Side chains at a nanobody interface with a PIN domain

The surface covered by this nanobody lay on a PIN domain-containing protein from Micromonosporaceae. It comprised the N-terminal tail, an acidic stretch at the end of a helix, and a loop running from another helix into a strand.

Target sequence: MTEPAVRVVLDASAIIAFTRGSIDVGEVIAEVADEENCVFGLPVLCVAEAARVVVDRDRLQLLVNHPIAEILSLTPDSWESLAVTLDTVGRVDAATAVLAAIDLGCSVLTGQPGLYGGIAGGGPVIPI

Starting nanobody, numbered sequentially along its chain: EVQLVESGGGLVQPGGSLTLSCAASGFAVSDYANAWYRQAPGKKRELVAFINKGGGTKYMKSVKGRFTISRDNAKNSVYLQMNSLRAEDTAVYYCAAGESLRHLDYWGQGTLVTVSS

Structure prediction before any mutation:
Amino acid sequence: MTEPAVRVVLDASAIIAFTRGSIDVGEVIAEVADEENCVFGLPVLCVAEAARVVVDRDRLQLLVNHPIAEILSLTPDSWESLAVTLDTVGRVDAATAVLAAIDLGCSVLTGQPGLYGGIAGGGPVIPI
Amino acid sequence: EVQLVESGGGLVQPGGSLTLSCAASGFAVSDYANAWYRQAPGKKRELVAFINKGGGTKYMKSVKGRFTISRDNAKNSVYLQMNSLRAEDTAVYYCAAGESLRHLDYWGQGTLVTVSS
Repeated sequence: MTEPAVRVVLDASAIIAFTRGSIDVGEVIAEVADEENCVFGLPVLCVAEAARVVVDRDRLQLLVNHPIAEILSLTPDSWESLAVTLDTVGRVDAATAVLAAIDLGCSVLTGQPGLYGGIAGGGPVIPI
Repeated sequence: EVQLVESGGGLVQPGGSLTLSCAASGFAVSDYANAWYRQAPGKKRELVAFINKGGGTKYMKSVKGRFTISRDNAKNSVYLQMNSLRAEDTAVYYCAAGESLRHLDYWGQGTLVTVSS
């Protein structure tokens, strides 16, 4: 059985941008949805951070309930890596996003690429 | 015990229709995402249709417009309506359930669909 690939991870800024009608985020999601056996990732802490501040809760629900959205949880084994990543990024939600992207071999879609500037080798980010 | 049992497979002519059923026990189909996969001889198992907890659906390109996944919560069952069948649809069809498309933990035994003149 071939597990669907996570093609991109959305951080809180990308989630918020989607709820505000971002064409760029919408196009990335449409591209992933058009691919066979692919999903996009929503780190649970990034969803929670977005939910604290978004006005359009209906669009947030649309994103979370998208057929190919995958909510990404933390694993117990990730606590040491998360601590190191948090020191670099400065926000726990963004830290979970970039750690997930690294572990999954994909990029973080972000409206705040500066958060990831301390990641060695030019972190795996796609700016919107 | 969690079980998924497929039924409704059989021999059908090209252009025909068939409805596959997946009866679930040990959990409510409404609490999970559900999928149909298929596997032809010598080929990898591939996603055919998926329905998430909220009712959003995804279909493989070759079946879109011909197949429909649905869920009947009262009968605790998932269905695949297959129309305009083609020889390349010949496969063993499997029902699956889980938290999401990447976490399908429960699988049925499969039901054979043969599309042949």

Every structure and outcome here was computed, and none was measured in a laboratory.

In the starting model, the binder's CDR3 lay against the target's tail and the strand residue Glu70, while CDR2 reached target Ala33, Glu35 and the stretch from Asn65 to Ile68. In the binder's framework, Lys61 formed a salt bridge with target Asp34, and Tyr37 and Arg45 rested against target Met1.

K58R+S100R was predicted to make the binder far less sticky than the start. Lys58 in CDR2 had hydrogen-bonded to the backbone of target Ala33 and Glu35, and Ser100 in CDR3 to target Glu70. Although arginine complements an acidic surface in charge, the variant could not be placed reliably, and it was dropped.

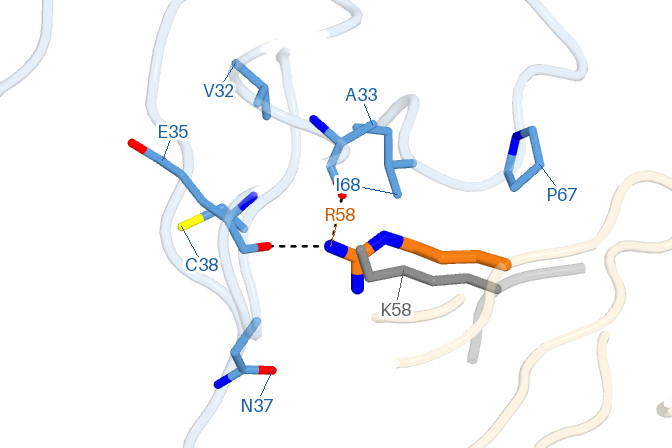
K58R is shown with the old side chain gray, the new one orange, and target residues including Ala33, Glu35 and Ile68 blue. The close-ups each come from a single predicted structure, whose polar contacts are dashed; some don't hold up in repeat predictions, and the text doesn't count them.

Predicted binding by the K58R+S100N variant trailed far behind that of the start. An uncharged amide at position 100 also gave no dependable complex. The shared Arg58 was a suspect, but both variants had also lost the serine facing target Glu70.

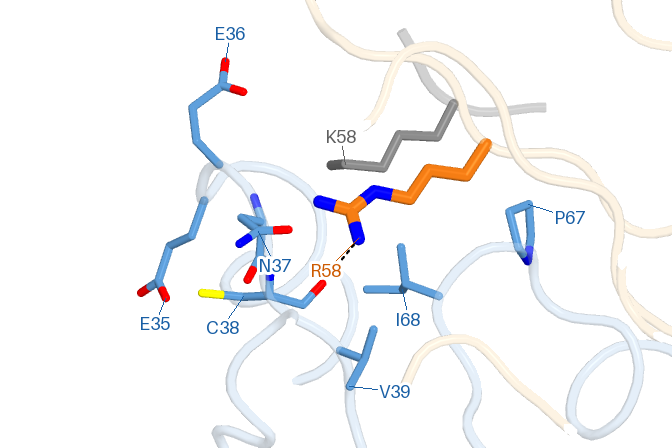
K58R appears with target Glu35, Glu36 and Ile68.

N52T was flagged for a large fall in predicted affinity. Asn52 in CDR2 had hydrogen-bonded to the backbone of target Asn65, and with threonine no clear binding mode emerged. The shorter, branched side chain may have been unable to make that bond.

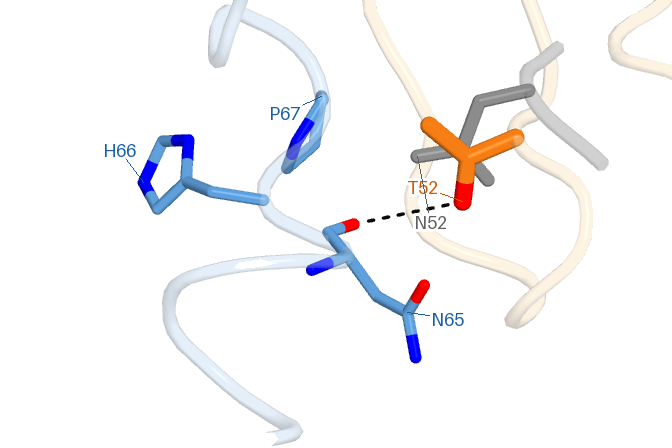
N52T is drawn beside target Asn65, His66 and Pro67.

T57W amounted to a large predicted setback. Thr57 in CDR2 had only grazed target Pro67, yet the tryptophan variant had no reliable placement. So light a contact explained little, though the large indole may have lacked room.

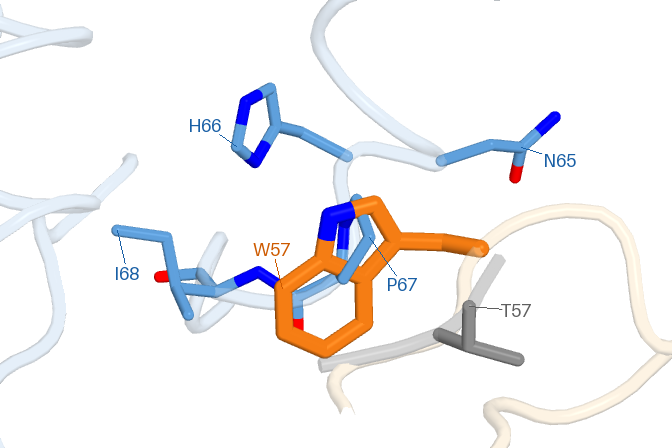
T57W is laid onto the earlier pose, near target Asn65 and Pro67.

R102K left the modelled binder much less sticky. Arg102 in CDR3 had formed a salt bridge with target Glu3, hydrogen-bonded to the backbone of Pro4, and lain against Val6, Val39 and Glu70. Lysine kept the charge but yielded no trustworthy complex, suggesting that this arrangement relied on arginine's flat guanidinium group and its several hydrogen-bond donors.

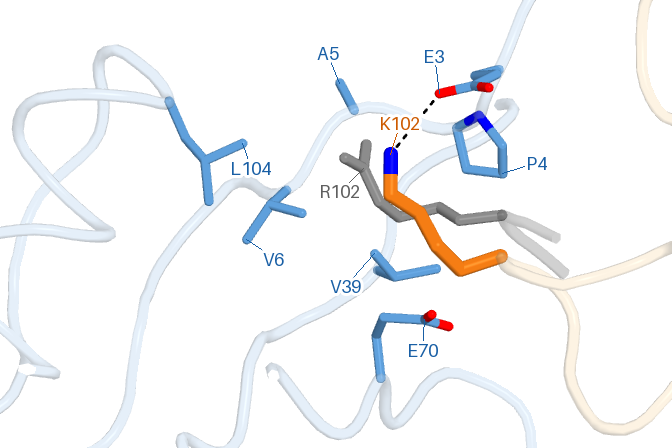
R102K is shown among target Glu3, Pro4, Val39 and Glu70.

Computed binding by S100G+L101A fell far short of the start. The pair removed the hydroxyl bonded to target Glu70 and trimmed a CDR3 leucine that had nestled against target Pro4 and Val39. Either loss, or glycine's flexibility, could explain why the docking became uncertain.

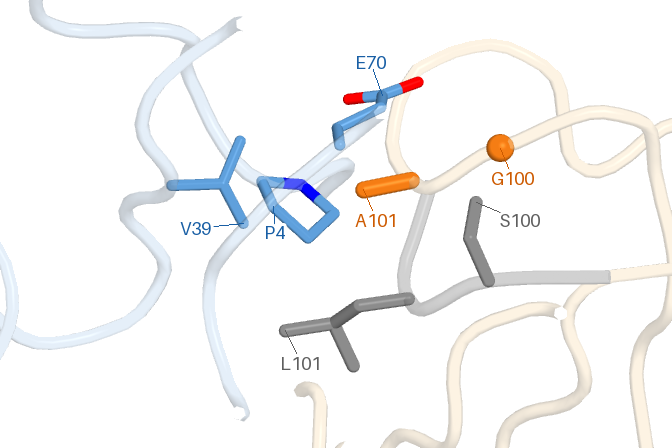
S100G and L101A appear with target Pro4, Val39 and Glu70.

N52Y+R102S registered as roughly flat in predicted affinity. The binder sat differently: Tyr52 bonded to the backbone of target Ala33 and leaned on Glu35 and Glu36, while Ser102 hydrogen-bonded to target Asp34. These contacts apparently offset the old ones with target Asn65 and the tail, but the start remained the best design so far.

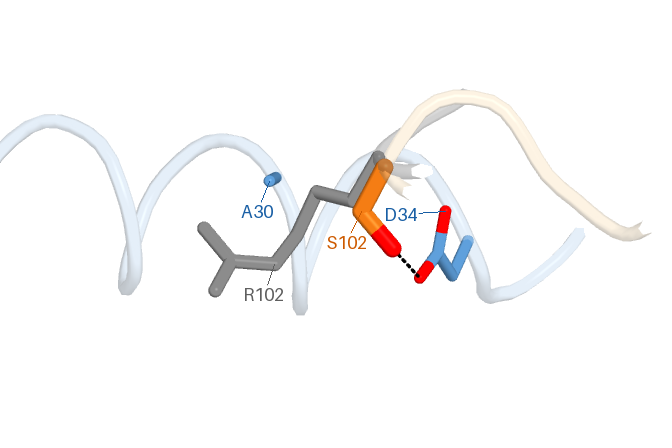
R102S is shown near target Ala30 and Asp34, with the old binder laid onto the new pose.

The computed verdict on T57H+R102F was a severe setback. Histidine put a ring near target Pro67, and phenylalanine could not replace arginine's salt bridge to target Glu3. No convincing complex formed, and the two effects could not be separated.

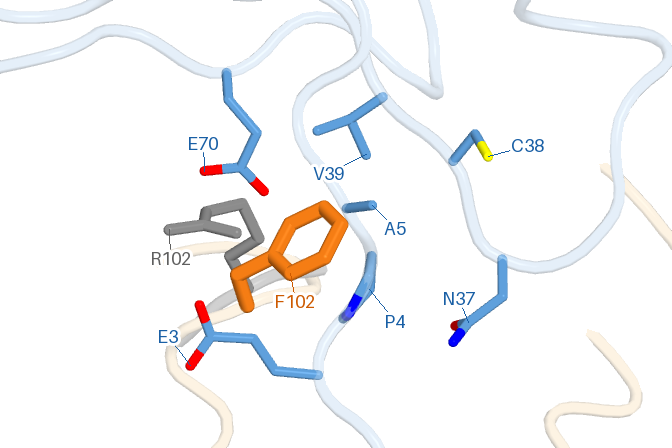
R102F is laid onto the earlier pose, among target Glu3, Pro4 and Glu70.

N34M+L101M rendered the binder stickier in the prediction. Position 34 in CDR1 had no steady target contact before or after. Like leucine, Met101 lay against target Pro4 and made a backbone hydrogen bond to Glu70, though it no longer packed against Val39. The contacts did not explain the gain, and both mutations were carried forward in the best design so far.

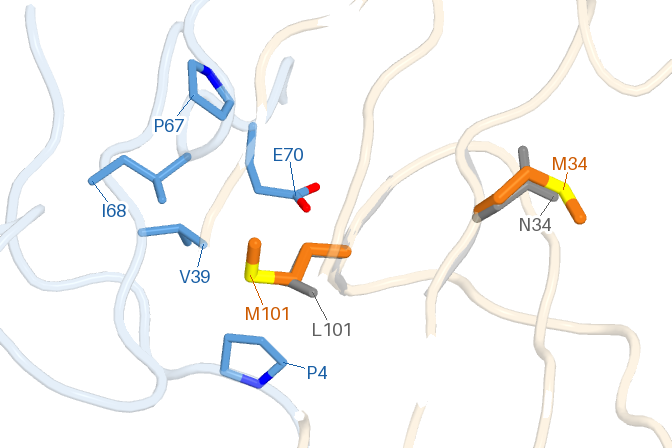
N34M and L101M are drawn with target Pro4, Val39 and Glu70.

Predicted binding by N52Y+T57V lagged far behind the best design so far. The variant gave up the amide bonded to target Asn65 and a hydroxyl near target Pro67. Unlike the earlier Tyr52 variant, it settled into no alternative placement.

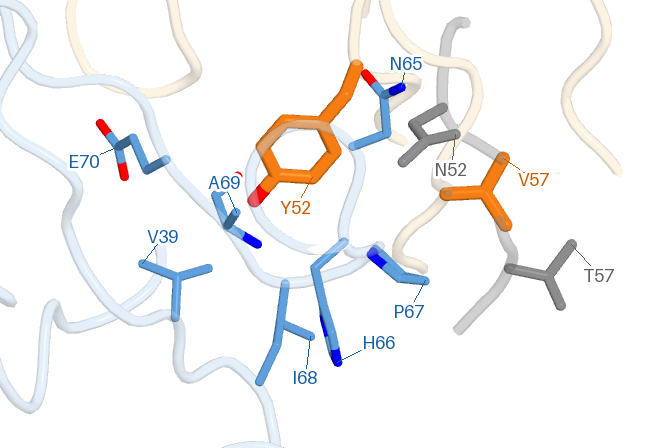
N52Y and T57V appear beside target Asn65, Pro67 and Ile68.

G56Y was marked down in predicted affinity. Gly56 in CDR2 had only brushed target Pro67, whereas tyrosine pressed against both Asn65 and Pro67. More contact did not help, perhaps because fitting the ring strained the binder's loop.

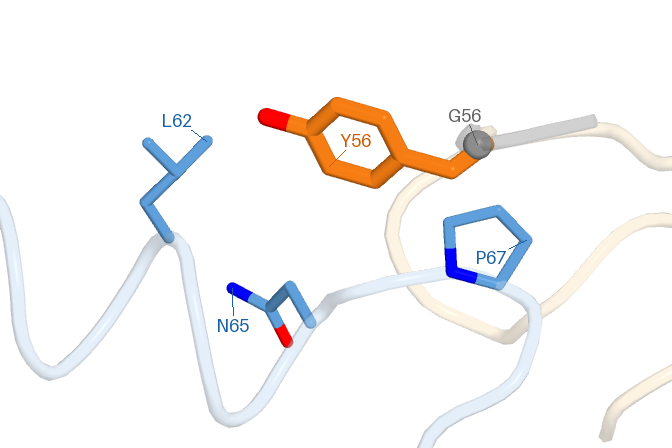
G56Y is shown with target Leu62, Asn65 and Pro67.

S100A came out as a major predicted setback. Alanine removed just the hydroxyl that had bonded to target Glu70, and the binder's placement became unreliable. This single mutation suggested that the small polar contact helped anchor CDR3.

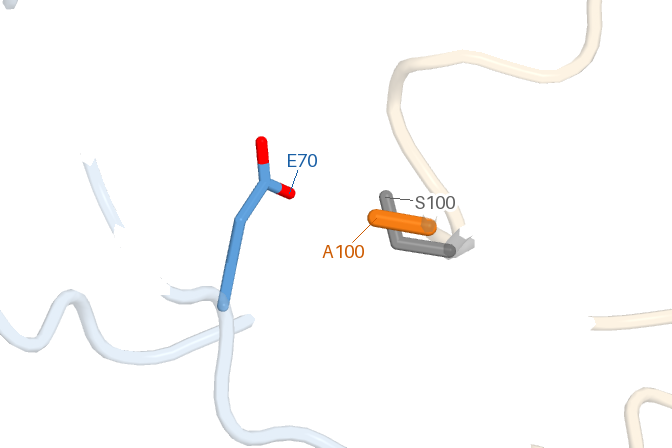
S100A is drawn next to target Glu70.

G56A+T57S made the modelled binder neither noticeably more nor less sticky. Alanine's methyl group turned a glancing contact with target Pro67 into packing, while Ser57 skimmed that proline as threonine had. The pair was not kept.

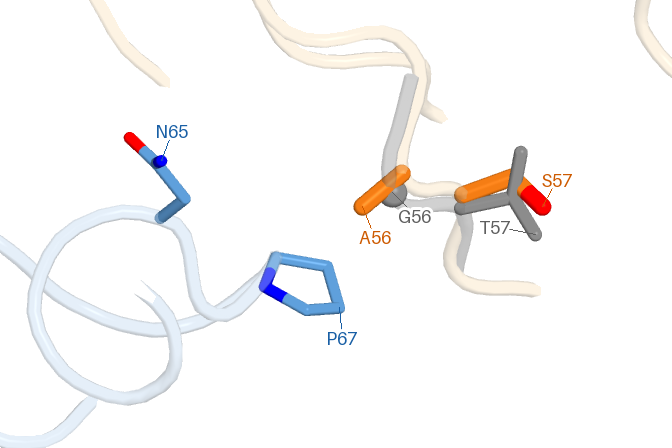
G56A and T57S appear with target Asn65 and Pro67.

Predicted binding by G56A+T57I surpassed that of the best design so far, and both mutations were kept. Ala56 again rested on target Pro67, which Ile57 touched only lightly. Since the previous variant differed only at position 57, isoleucine was favored over serine there. The contacts did not show why, though its branched side chain may have steadied the backbone.

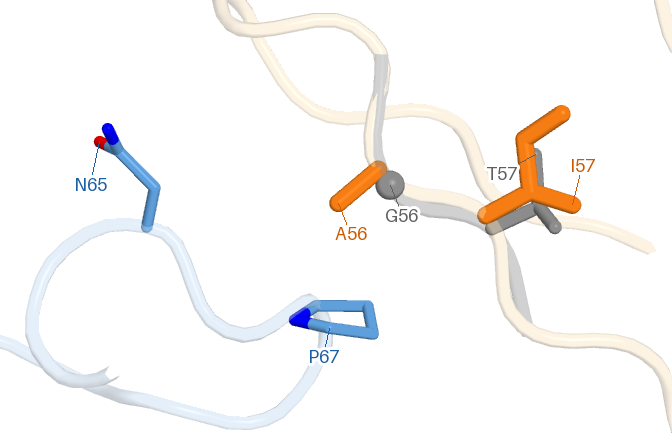
G56A and T57I appear with target Asn65 and Pro67.

G54A was flagged for a rise in predicted affinity. Gly54 in CDR2 had made no lasting contact, whereas alanine lay against target Asn65. The methyl group probably added a little buried surface and may have stiffened the loop. It joined the best design so far.

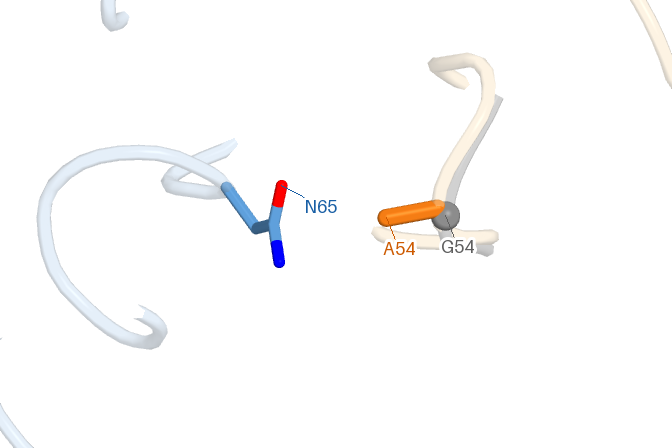
G54A is shown beside target Asn65.

N52Q+A56Y added up to a large computed setback. Glutamine lengthened the side chain that had bonded to target Asn65, and tyrosine replaced the methyl on target Pro67. No dependable complex resulted, and earlier variants cast suspicion on both positions.

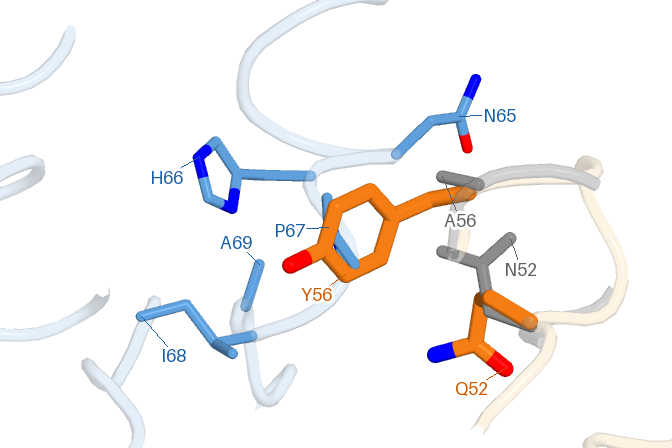
N52Q and A56Y are laid onto the earlier pose, near target Asn65 and Pro67.

I57P+S100T was predicted to leave the binder far less sticky. Pro57 still grazed target Pro67. Thr100 kept the hydrogen bond to target Glu70 and packed against it, and binder His103 gained a bond to the same residue, but Met101 and Arg102 lost their backbone bonds to it. Threonine's extra methyl may have nudged CDR3 off the strand, although proline could also have distorted CDR2.

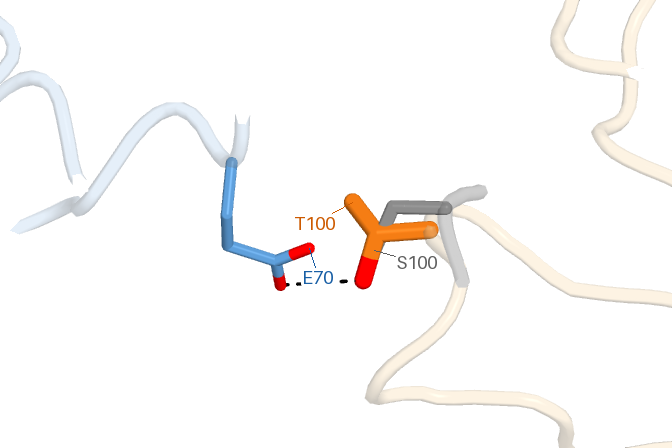
S100T is drawn with target Glu70.

Computed binding by N52V+I57N ran far below that of the best design so far. Valine had no polar group to offer the backbone of target Asn65, and asparagine replaced the hydrophobic side chain near target Pro67. Either could have contributed to the loss of a well-defined complex.

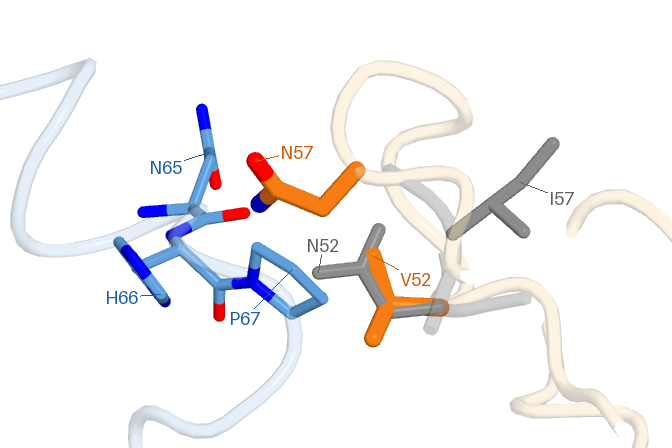
N52V and I57N are laid onto the earlier pose, beside target Asn65, His66 and Pro67.

The best design overall carried N34M+G54A+G56A+T57I+L101M. Its predicted binding was far better than that of the start, and its interface was modelled with confidence.

Final sequence: EVQLVESGGGLVQPGGSLTLSCAASGFAVSDYAMAWYRQAPGKKRELVAFINKAGAIKYMKSVKGRFTISRDNAKNSVYLQMNSLRAEDTAVYYCAAGESMRHLDYWGQGTLVTVSS

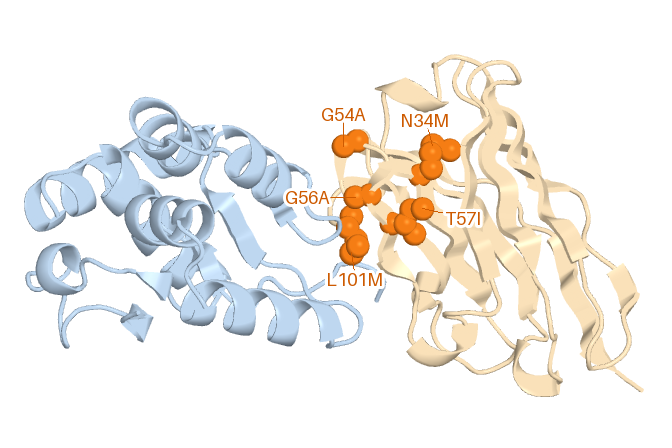
The whole final complex is shown with the target pale blue, the binder pale orange, and side chains that differ from the start as orange spheres.

Against this target, the predictions favored precisely sized polar anchors on the binder: Asn52 for the backbone of target Asn65, Ser100 for target Glu70, and Arg102 for target Glu3 and Pro4, with the CDR3 backbone also bonded to Glu70. Binder Lys58 and Lys61 met the acidic stretch, although Lys58 was never mutated alone and Lys61 was never varied.

Around these anchors, the predictions favored modest nonpolar side chains: Ala54 against target Asn65, Ala56 together with Ile57 by target Pro67, and Met34 and Met101 as a pair. They disfavored large aromatic rings at binder positions 56 and 57, and even conservative replacements at 52, 100 and 102. The only variant that replaced anchors without a predicted loss did so by sitting differently on the target.